# Minibinder variants against HutD

The target is the HutD protein from Oxalobacteraceae.

Target sequence: MATFIPHECQRAAPWKNGGGSTTEIAIAPLGAGFDDFDWRISLATITASGPFSSFPGIDRSLMLVDGDNVQLTLDGTRKVLLNAAQPMLWFPGEAAVVAQVKGATTDFNVMTRRDRCRHQLEKITAPGKLARRSTATLLFVAGDGSVLARGGEQQFALARYDALLLDADDAQEWRLDALQRTAVFRVDLFI

Starting binder: MYRISLEPLSDETSRLTIEYPDPDGGRREREEFEIPTDTAERWREKFGDFLDRELSEEQFDILVGLIATDMRAQPRSSGELLEFLEEYLASR

This is the structural model for those sequences.
């Protein structure tokens, strides 16, 4: 059964250093902590330059959702600019990452425990169709629009920052309808 | 012509008007329903750019689908409006 995850039910937590906040969208297994999750998907707001926490044994993808850009310095040497033209970066959780921002950004974060799970993160557009290719699939509405998601006999209306989590028993084919072109992030989770 | 319109009637009640061509080629259909004003405000927030204007057939069908789906997600979302929307969608 698909799980609807409305944005208003997603809990935000400020960072210890005060440089941003994180809203958890979904985690598995449910109730897991940082040391024992298989995968975790979150939305982060970065409001001040500063370091990320380290997550040994975790593979990460970060995609810019809102804001102009964020510069990431990995391990003190590799610099990457996330912006509209180049919105996504994969990196290992062991990397020492420092973010530099001039204005606030909102960033979509996918973490998978390397020896239990892997992920693919893709930006797609509604309206459109998707064929599932993984055990779990998460859809996240990143754009400013509403999406009608249909699969089998299930339907969901998703507004901006809502998510829909599909498990192994859910339909393989989904139709996404929208009144205007709307960005959707697709996470395939291979367990 | 396809159009979905919202108009306040009171602090508590708003009118929803649904206009579309008769599928059998007859006259234009015009259906009116009363809905809670807080529901109308929610739809205005979500879909406002597509209310009170002429829509393509495709836009109209999608908007009907979004409204019907939103109604199913609400407690006590039953009655003649949802039944009408579901019958319309079934005919498509």
């Amino acid at each position: 059964m698909a799980t609807f995850i409305p944005h208003e039910c997603q809990r935000a937590a400020p960072w210890k250093n005060g440089g941003g906040s994180t809203t958890e969208i979904a985690i598995a297994p449910l109730g897991a902590g940082f040391d024992d999750f298989d995968w975790r998907i979150s939305l982060a707001t970065i409001t001040a330059s500063g370091p990320f926490s380290s997550f040994p044994g975790i593979d990460r993808s970060l995609m810019l959702v809102d804001g102009d850009n964020v510069q990431l310095t990995l391990d003190g040497t590799r610099k990457v600019l996330l912006n509209a033209a180049q919105p996504m970066l994969w990196f290992p959780g062991e990397a020492a990452v420092v973010a530099q921002v001039k204005g606030a950004t909102t960033d979509f974060n996918v973490m998978t425990r390397r020896d239990r799970c892997r992920h693919q993160l893709e930006k797609i557009t509604a309206p459109g169709k998707l064929a599932r290719r993984s055990t779990a699939t998460l859809l996240f509405v990143a754009g400013d629009g509403s999406v009608l998601a249909r699969g089998g006999e299930q339907q969901f209306a998703l507004a901006r920052y809502d998510a829909l989590l599909l498990d192994a028993d859910d339909a393989q084919e989904w139709r996404l309808d929208a009144l205007q072109r709307t960005a959707v992030f697709r996470v395939d989770l291979f367990i | 012509m396809y159009r979905i319109s919202l108009e306040p009637l009171s602090d508590e009640t708003s009118r929803l008007t649904i206009e579309y061509p008769d599928p059998d080629g007859g006259r234009r259909e015009r259906e009116e329903f009363e809905i809670p004003t807080d529901t109308a405000e929610r739809w205005r927030e979500k879909f406002g750019d597509f209310l009170d204007r002429e829509l393509s057939e495709e836009q109209f069908d999608i908007l009907v689908g979004l409204i019907a789906t939103d109604m199913r997600a609400q407690p006590r979302s039953s009655g003649e409006l949802l039944e009408f929307l579901e019958e319309y969608l079934a005919s498509r």

All structures and changes in binding described here are computed predictions, not measurements.

## Around target L179 and S146

Step 1 is Q59→V, in the binder's second helix, and there is reason to expect that it weakens binding. The glutamine only grazes target loop residue L179. The valine variant cannot be placed reliably on the target, so contacts do not explain the loss. The starting design remains the incumbent, the best design so far.

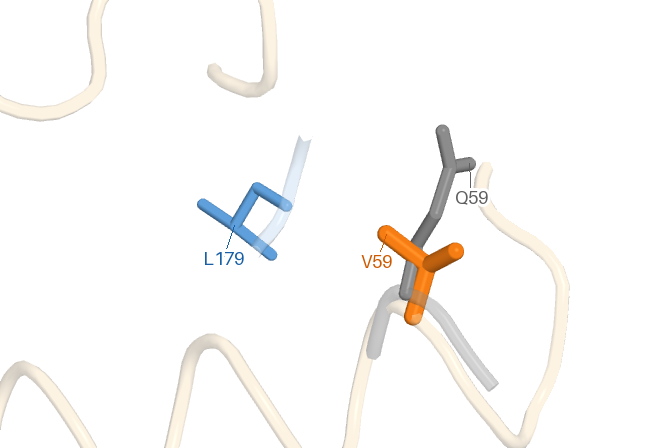
Q59→V beside target L179, with the old side chain in gray, the new one in orange and the target in blue. In every panel, a dashed line is a polar contact in that particular model; the text counts only contacts that most of the models share.

In step 2, the K46→T variant is predicted to perform on par with the incumbent. Lysine and threonine at this first-helix position both just brush target S146. Binder F50 loses its contact with target Q180, and binder L66 with target S146, at no evident cost. The lysine stays.

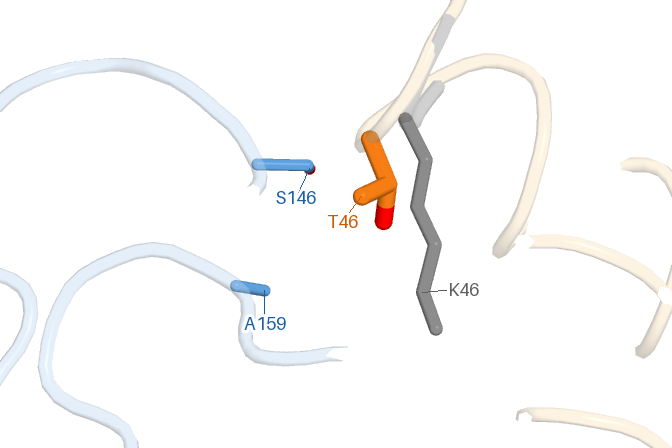
K46→T with target S146 and A159.

Step 3, K46→R, favors binding in the prediction. Where lysine hardly reaches target S146, arginine rests against target loop residue A159. The charge is unchanged, so the gain may come from arginine's longer reach and broad, flat tip. R46 is carried forward.

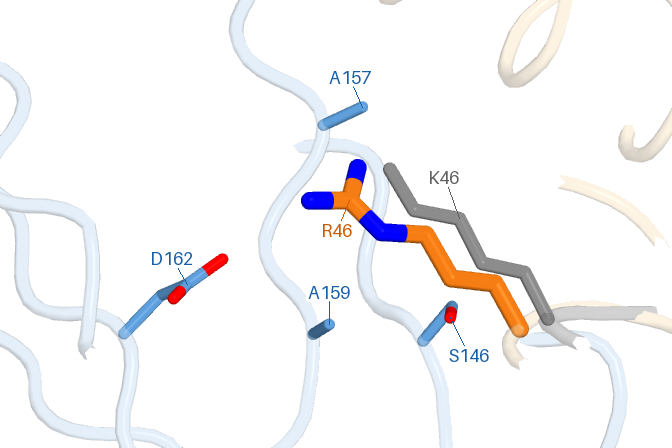
K46→R among target S146, A157, A159 and D162.

Step 4 makes L63→D in the second helix, which is expected to leave binding much weaker. The leucine lies against target L179, whereas aspartate holds no lasting contact, and binder L66 loses L179 as well. A short, charged side chain is probably a poor neighbor for this hydrophobic residue. L63 is retained.

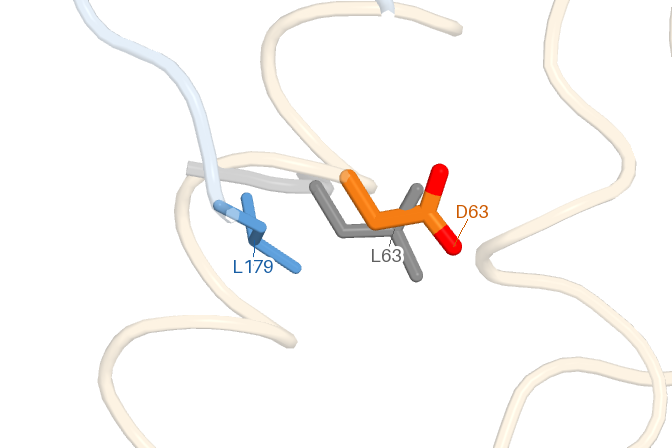
L63→D next to target L179.

In step 5, the R46→L + Q59→W variant is predicted to fare far worse than the incumbent and is dropped. It gives up the arginine that meets target A159 and puts a bulky ring where glutamine skims target L179. No dependable complex emerges, and the loss cannot be assigned to either mutation.

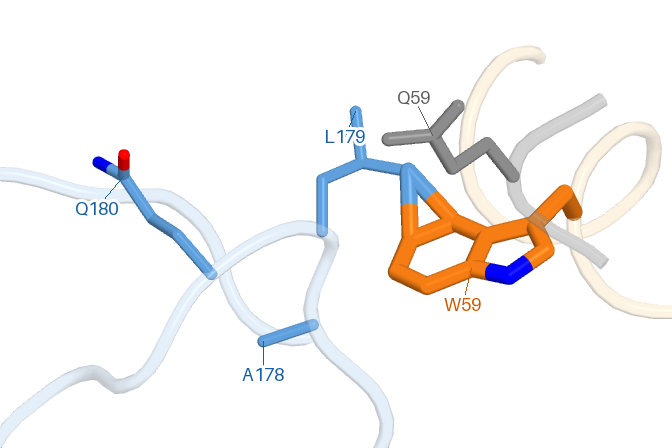
Q59→W with target A178, L179 and Q180.

## The second helix and binder loop position 50

Step 6, G65→Y, strongly disfavors modelled binding. The glycine, in the second helix, sits just within reach of target strand residue L148. There may be no room for a large ring here, although the variant's placement is too uncertain to confirm a clash. G65 stays.

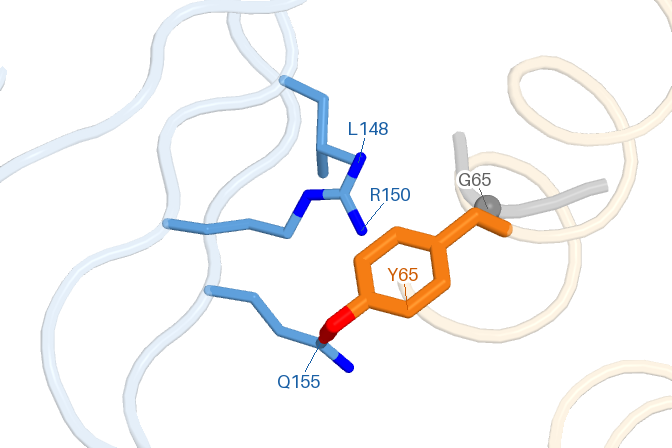
G65→Y facing target L148, R150 and Q155.

Step 7 is F50→V, in a binder loop, and weaker binding is expected. Both side chains touch target L179, but the small, branched valine presumably covers it less well than an aromatic ring does. The incumbent keeps F50.

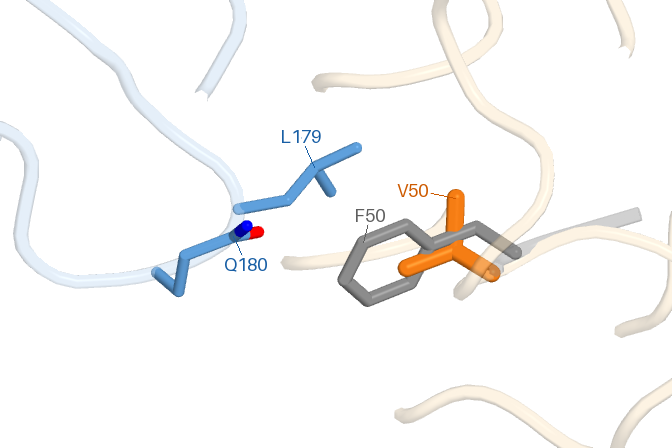
F50→V beside target L179 and Q180.

In step 8, the T69→A variant is predicted to outperform the incumbent. From the second helix, threonine contacts target strand residues L148, Q155, F156 and A157. Alanine keeps only F156 and A157, while binder L66 gains target V147. A smaller side chain may let the helix settle against the strands, and alanine also suits a helix better than threonine does. A69 joins the incumbent.

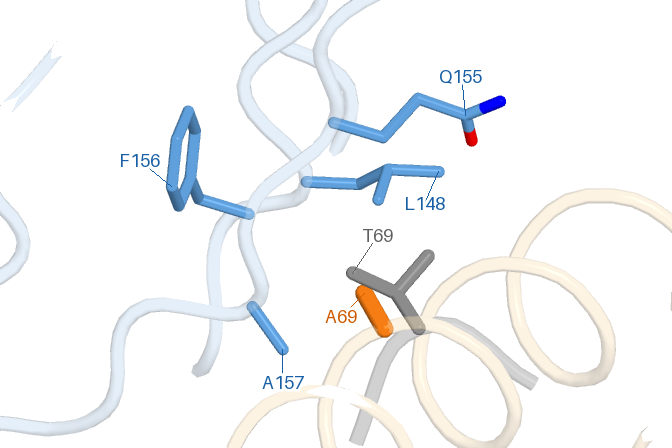
T69→A against target L148, Q155, F156 and A157.

Step 9, L63→F, is computed to disfavor binding. Phenylalanine meets target L179 as leucine does, but binder Q59, which by now leans on L179, loses that contact, and binder L66 loses target V147. The larger ring seems to disturb its neighbors, suggesting that shape matters here along with hydrophobicity. L63 stays.

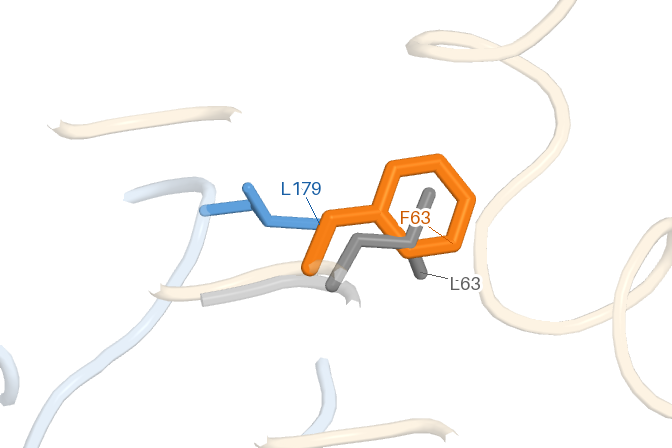
L63→F next to target L179.

## Binder positions facing the target's L179 loop

Step 10 combines F50→L + Q59→E, and there is reason to expect much weaker binding. The binder adopts a different pose, in which position 50 still touches target L179 but glutamate does not keep the glutamine's contact with it. A charge may be unwelcome there, though this step cannot separate the two mutations. Neither is kept.

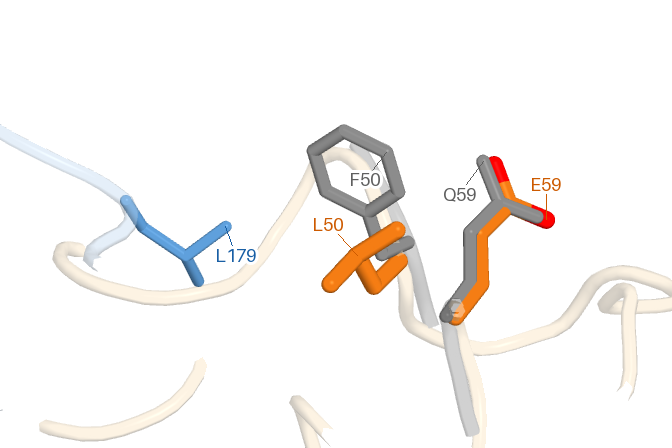
F50→L + Q59→E near target L179, with the old binder laid onto the new pose.

In step 11, the F50→L + L66→V variant falls far below the incumbent in predicted binding. Binder L66, in the second helix, spans target S146, V147, L148, A157 and L179. In the shifted pose, valine meets target Q155 and F156 instead, and binder L50 reaches target S146 and L148 as well as L179. Binder R46, F47 and L63 lose their respective contacts with target A159, S146 and L179. Binder E58 gains a salt bridge to target R175 but also approaches the like-charged target D177. The new arrangement apparently does not repay the lost packing, and the pair is discarded.

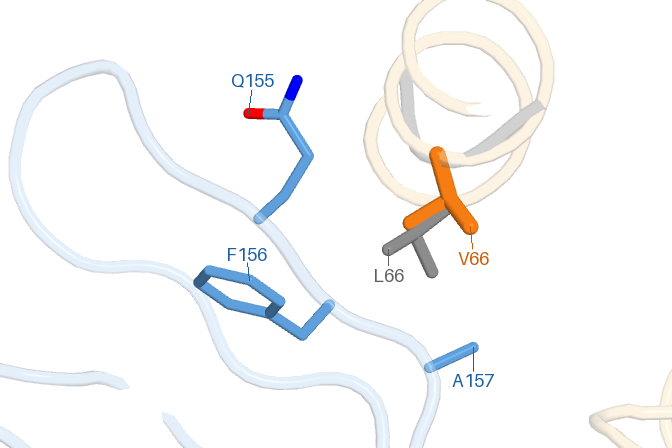
L66→V with target Q155, F156 and A157, the old binder overlaid on the new pose.

Step 12, F50→I, is predicted to disfavor binding strongly. Isoleucine preserves the contact with target L179, yet binder L63 and L66 both come away from that residue, and L66 also leaves target V147. A new salt bridge from binder R46 to target D162 and a contact between binder A69 and target Q155 do not compensate. The ring may help hold the surrounding hydrophobic cluster together, and F50 remains.

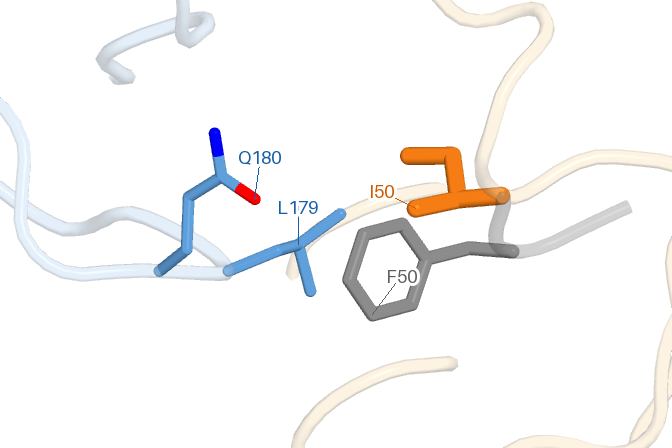
F50→I beside target L179 and Q180.

Step 13, F47→Y + F50→Y, is expected to make binding neither stronger nor weaker. The pose shifts, and first-helix position 47 moves from target S146 to join position 50 on target L179. Binder R46 trades target A159 for a salt bridge to target D144, and binder E58 again pairs with target R175 while nearing D177. Binder Q59 loses target L179, and binder L66 loses target L148. Gains and losses appear to cancel, and the incumbent stands.

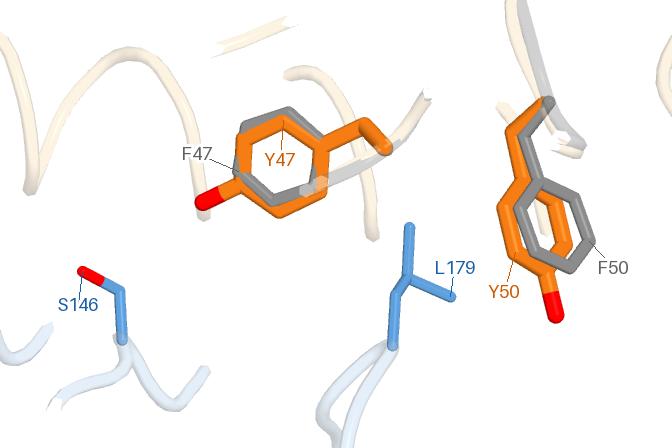
F47→Y + F50→Y with target S146 and L179, the old binder superimposed on the new pose.

In step 14, the variant carrying F50→L alone is predicted to do far worse than the incumbent and is not kept. Leucine still touches target L179, but as with isoleucine, binder L63 and L66 lose L179, and L66 loses target V147. Binder R46 gains a hydrogen bond to the backbone of target S146 and a salt bridge to target D162, without rescuing the design. F50→L could therefore be enough to account for steps 10 and 11, leaving the separate effects of Q59→E and L66→V unknown.

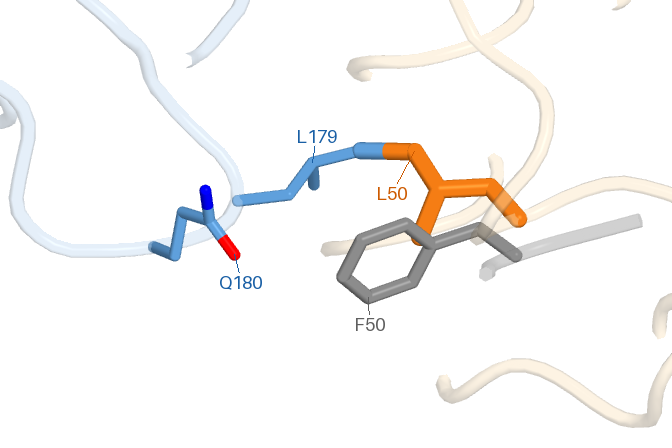
F50→L beside target L179 and Q180.

## The target's Q155–A157 strand and L179–Q180 loop

Step 15, R72→L in the second helix, favors predicted binding. Arginine has no stable partner on the target, and leucine makes only glancing contact with target Q155. Binder A69 gains Q155 too, while binder L66 loses target V147. The helix may sit better along the strand, but these small changes do not fully explain the gain. L72 is carried forward.

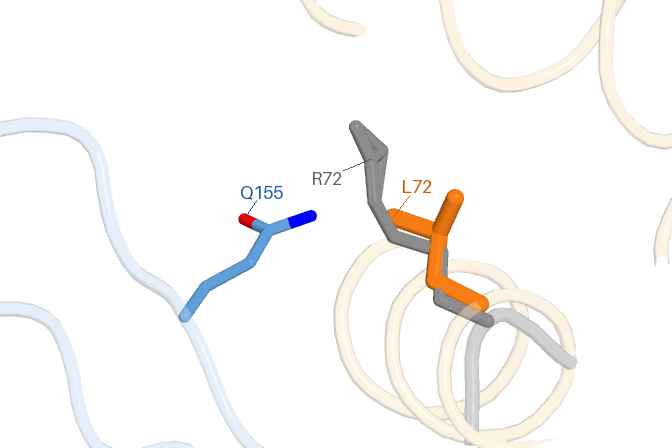
R72→L near target Q155.

Step 16 is F50→Y alone, and binding is expected to stay about the same. Tyrosine keeps the ring against target L179 and adds hydrogen bonds to that residue's backbone and to target Q180. These may only repay the cost of taking the hydroxyl out of water. The incumbent retains F50.

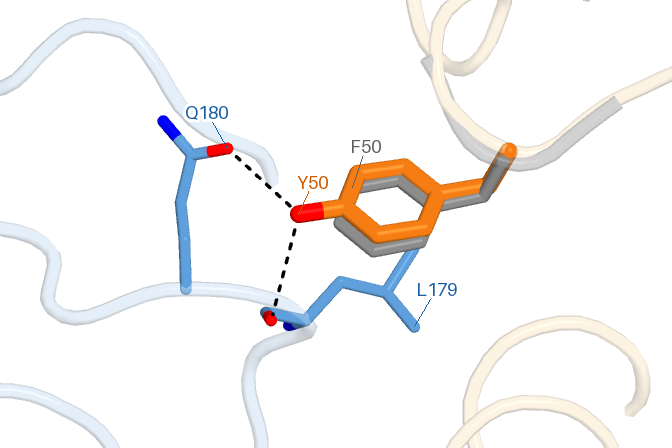
F50→Y beside target L179 and Q180.

In step 17, the F47→Y + A73→Q variant is predicted to bind better than the incumbent. Tyrosine rests on target S146, as phenylalanine does. At second-helix position 73, alanine touches only target F4, whereas glutamine also reaches target F156 and A157 and hydrogen-bonds to the A157 backbone. The new contacts point toward Q73, but neither mutation is tested alone, so the credit belongs to the pair. Both are kept.

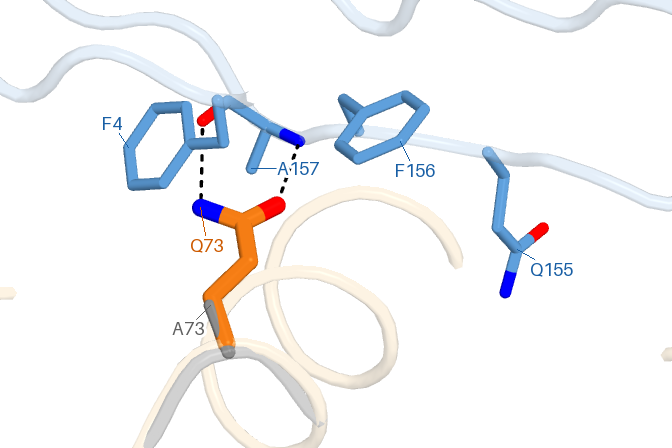
A73→Q among target F4, Q155, F156 and A157.

## The whole interface

The best design carries K46→R + F47→Y + T69→A + R72→L + A73→Q. Its predicted binding is far better than that of the starting design, and its interface is modelled with confidence.

Final binder: MYRISLEPLSDETSRLTIEYPDPDGGRREREEFEIPTDTAERWRERYGDFLDRELSEEQFDILVGLIAADMLQQPRSSGELLEFLEEYLASR

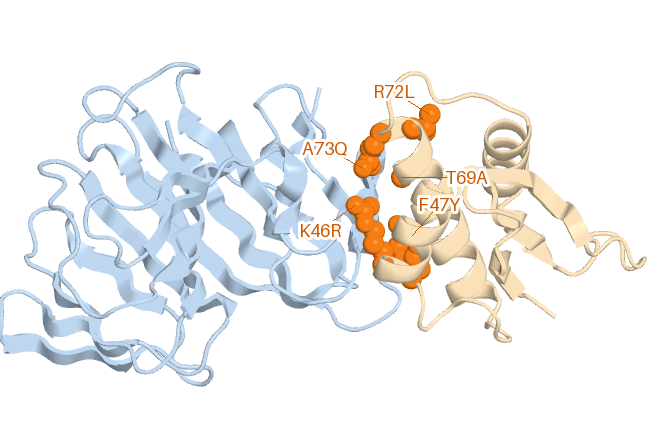
The final complex, with the target in pale blue, the binder in pale orange and side chains that differ from the start as orange spheres.

The predictions favor a largely hydrophobic cluster around target L179, formed by binder F50, Q59, I62, L63 and L66. Binder I62 extends it to target D177 and A178, and binder L66 to target S146, L148 and A157. Position 50 prefers an aromatic ring, with phenylalanine and tyrosine about equal. Among the residues tried, leucine does best at 63 and glutamine at 59.

Along the target's strands, the predictions favor small side chains at binder positions 65 and 69, namely glycine and alanine, and leucine over arginine at 72. They also favor arginine at 46 against target A159, and glutamine at 73 reaching the backbone of target A157 in combination with tyrosine at 47.

The binder changes they disfavor are aliphatic residues at 50, aspartate or phenylalanine at 63, valine at 59 and tyrosine at 65. Above all, they argue against pulling binder L63 and L66 off target L179, a loss that new salt bridges elsewhere do not offset in these variants.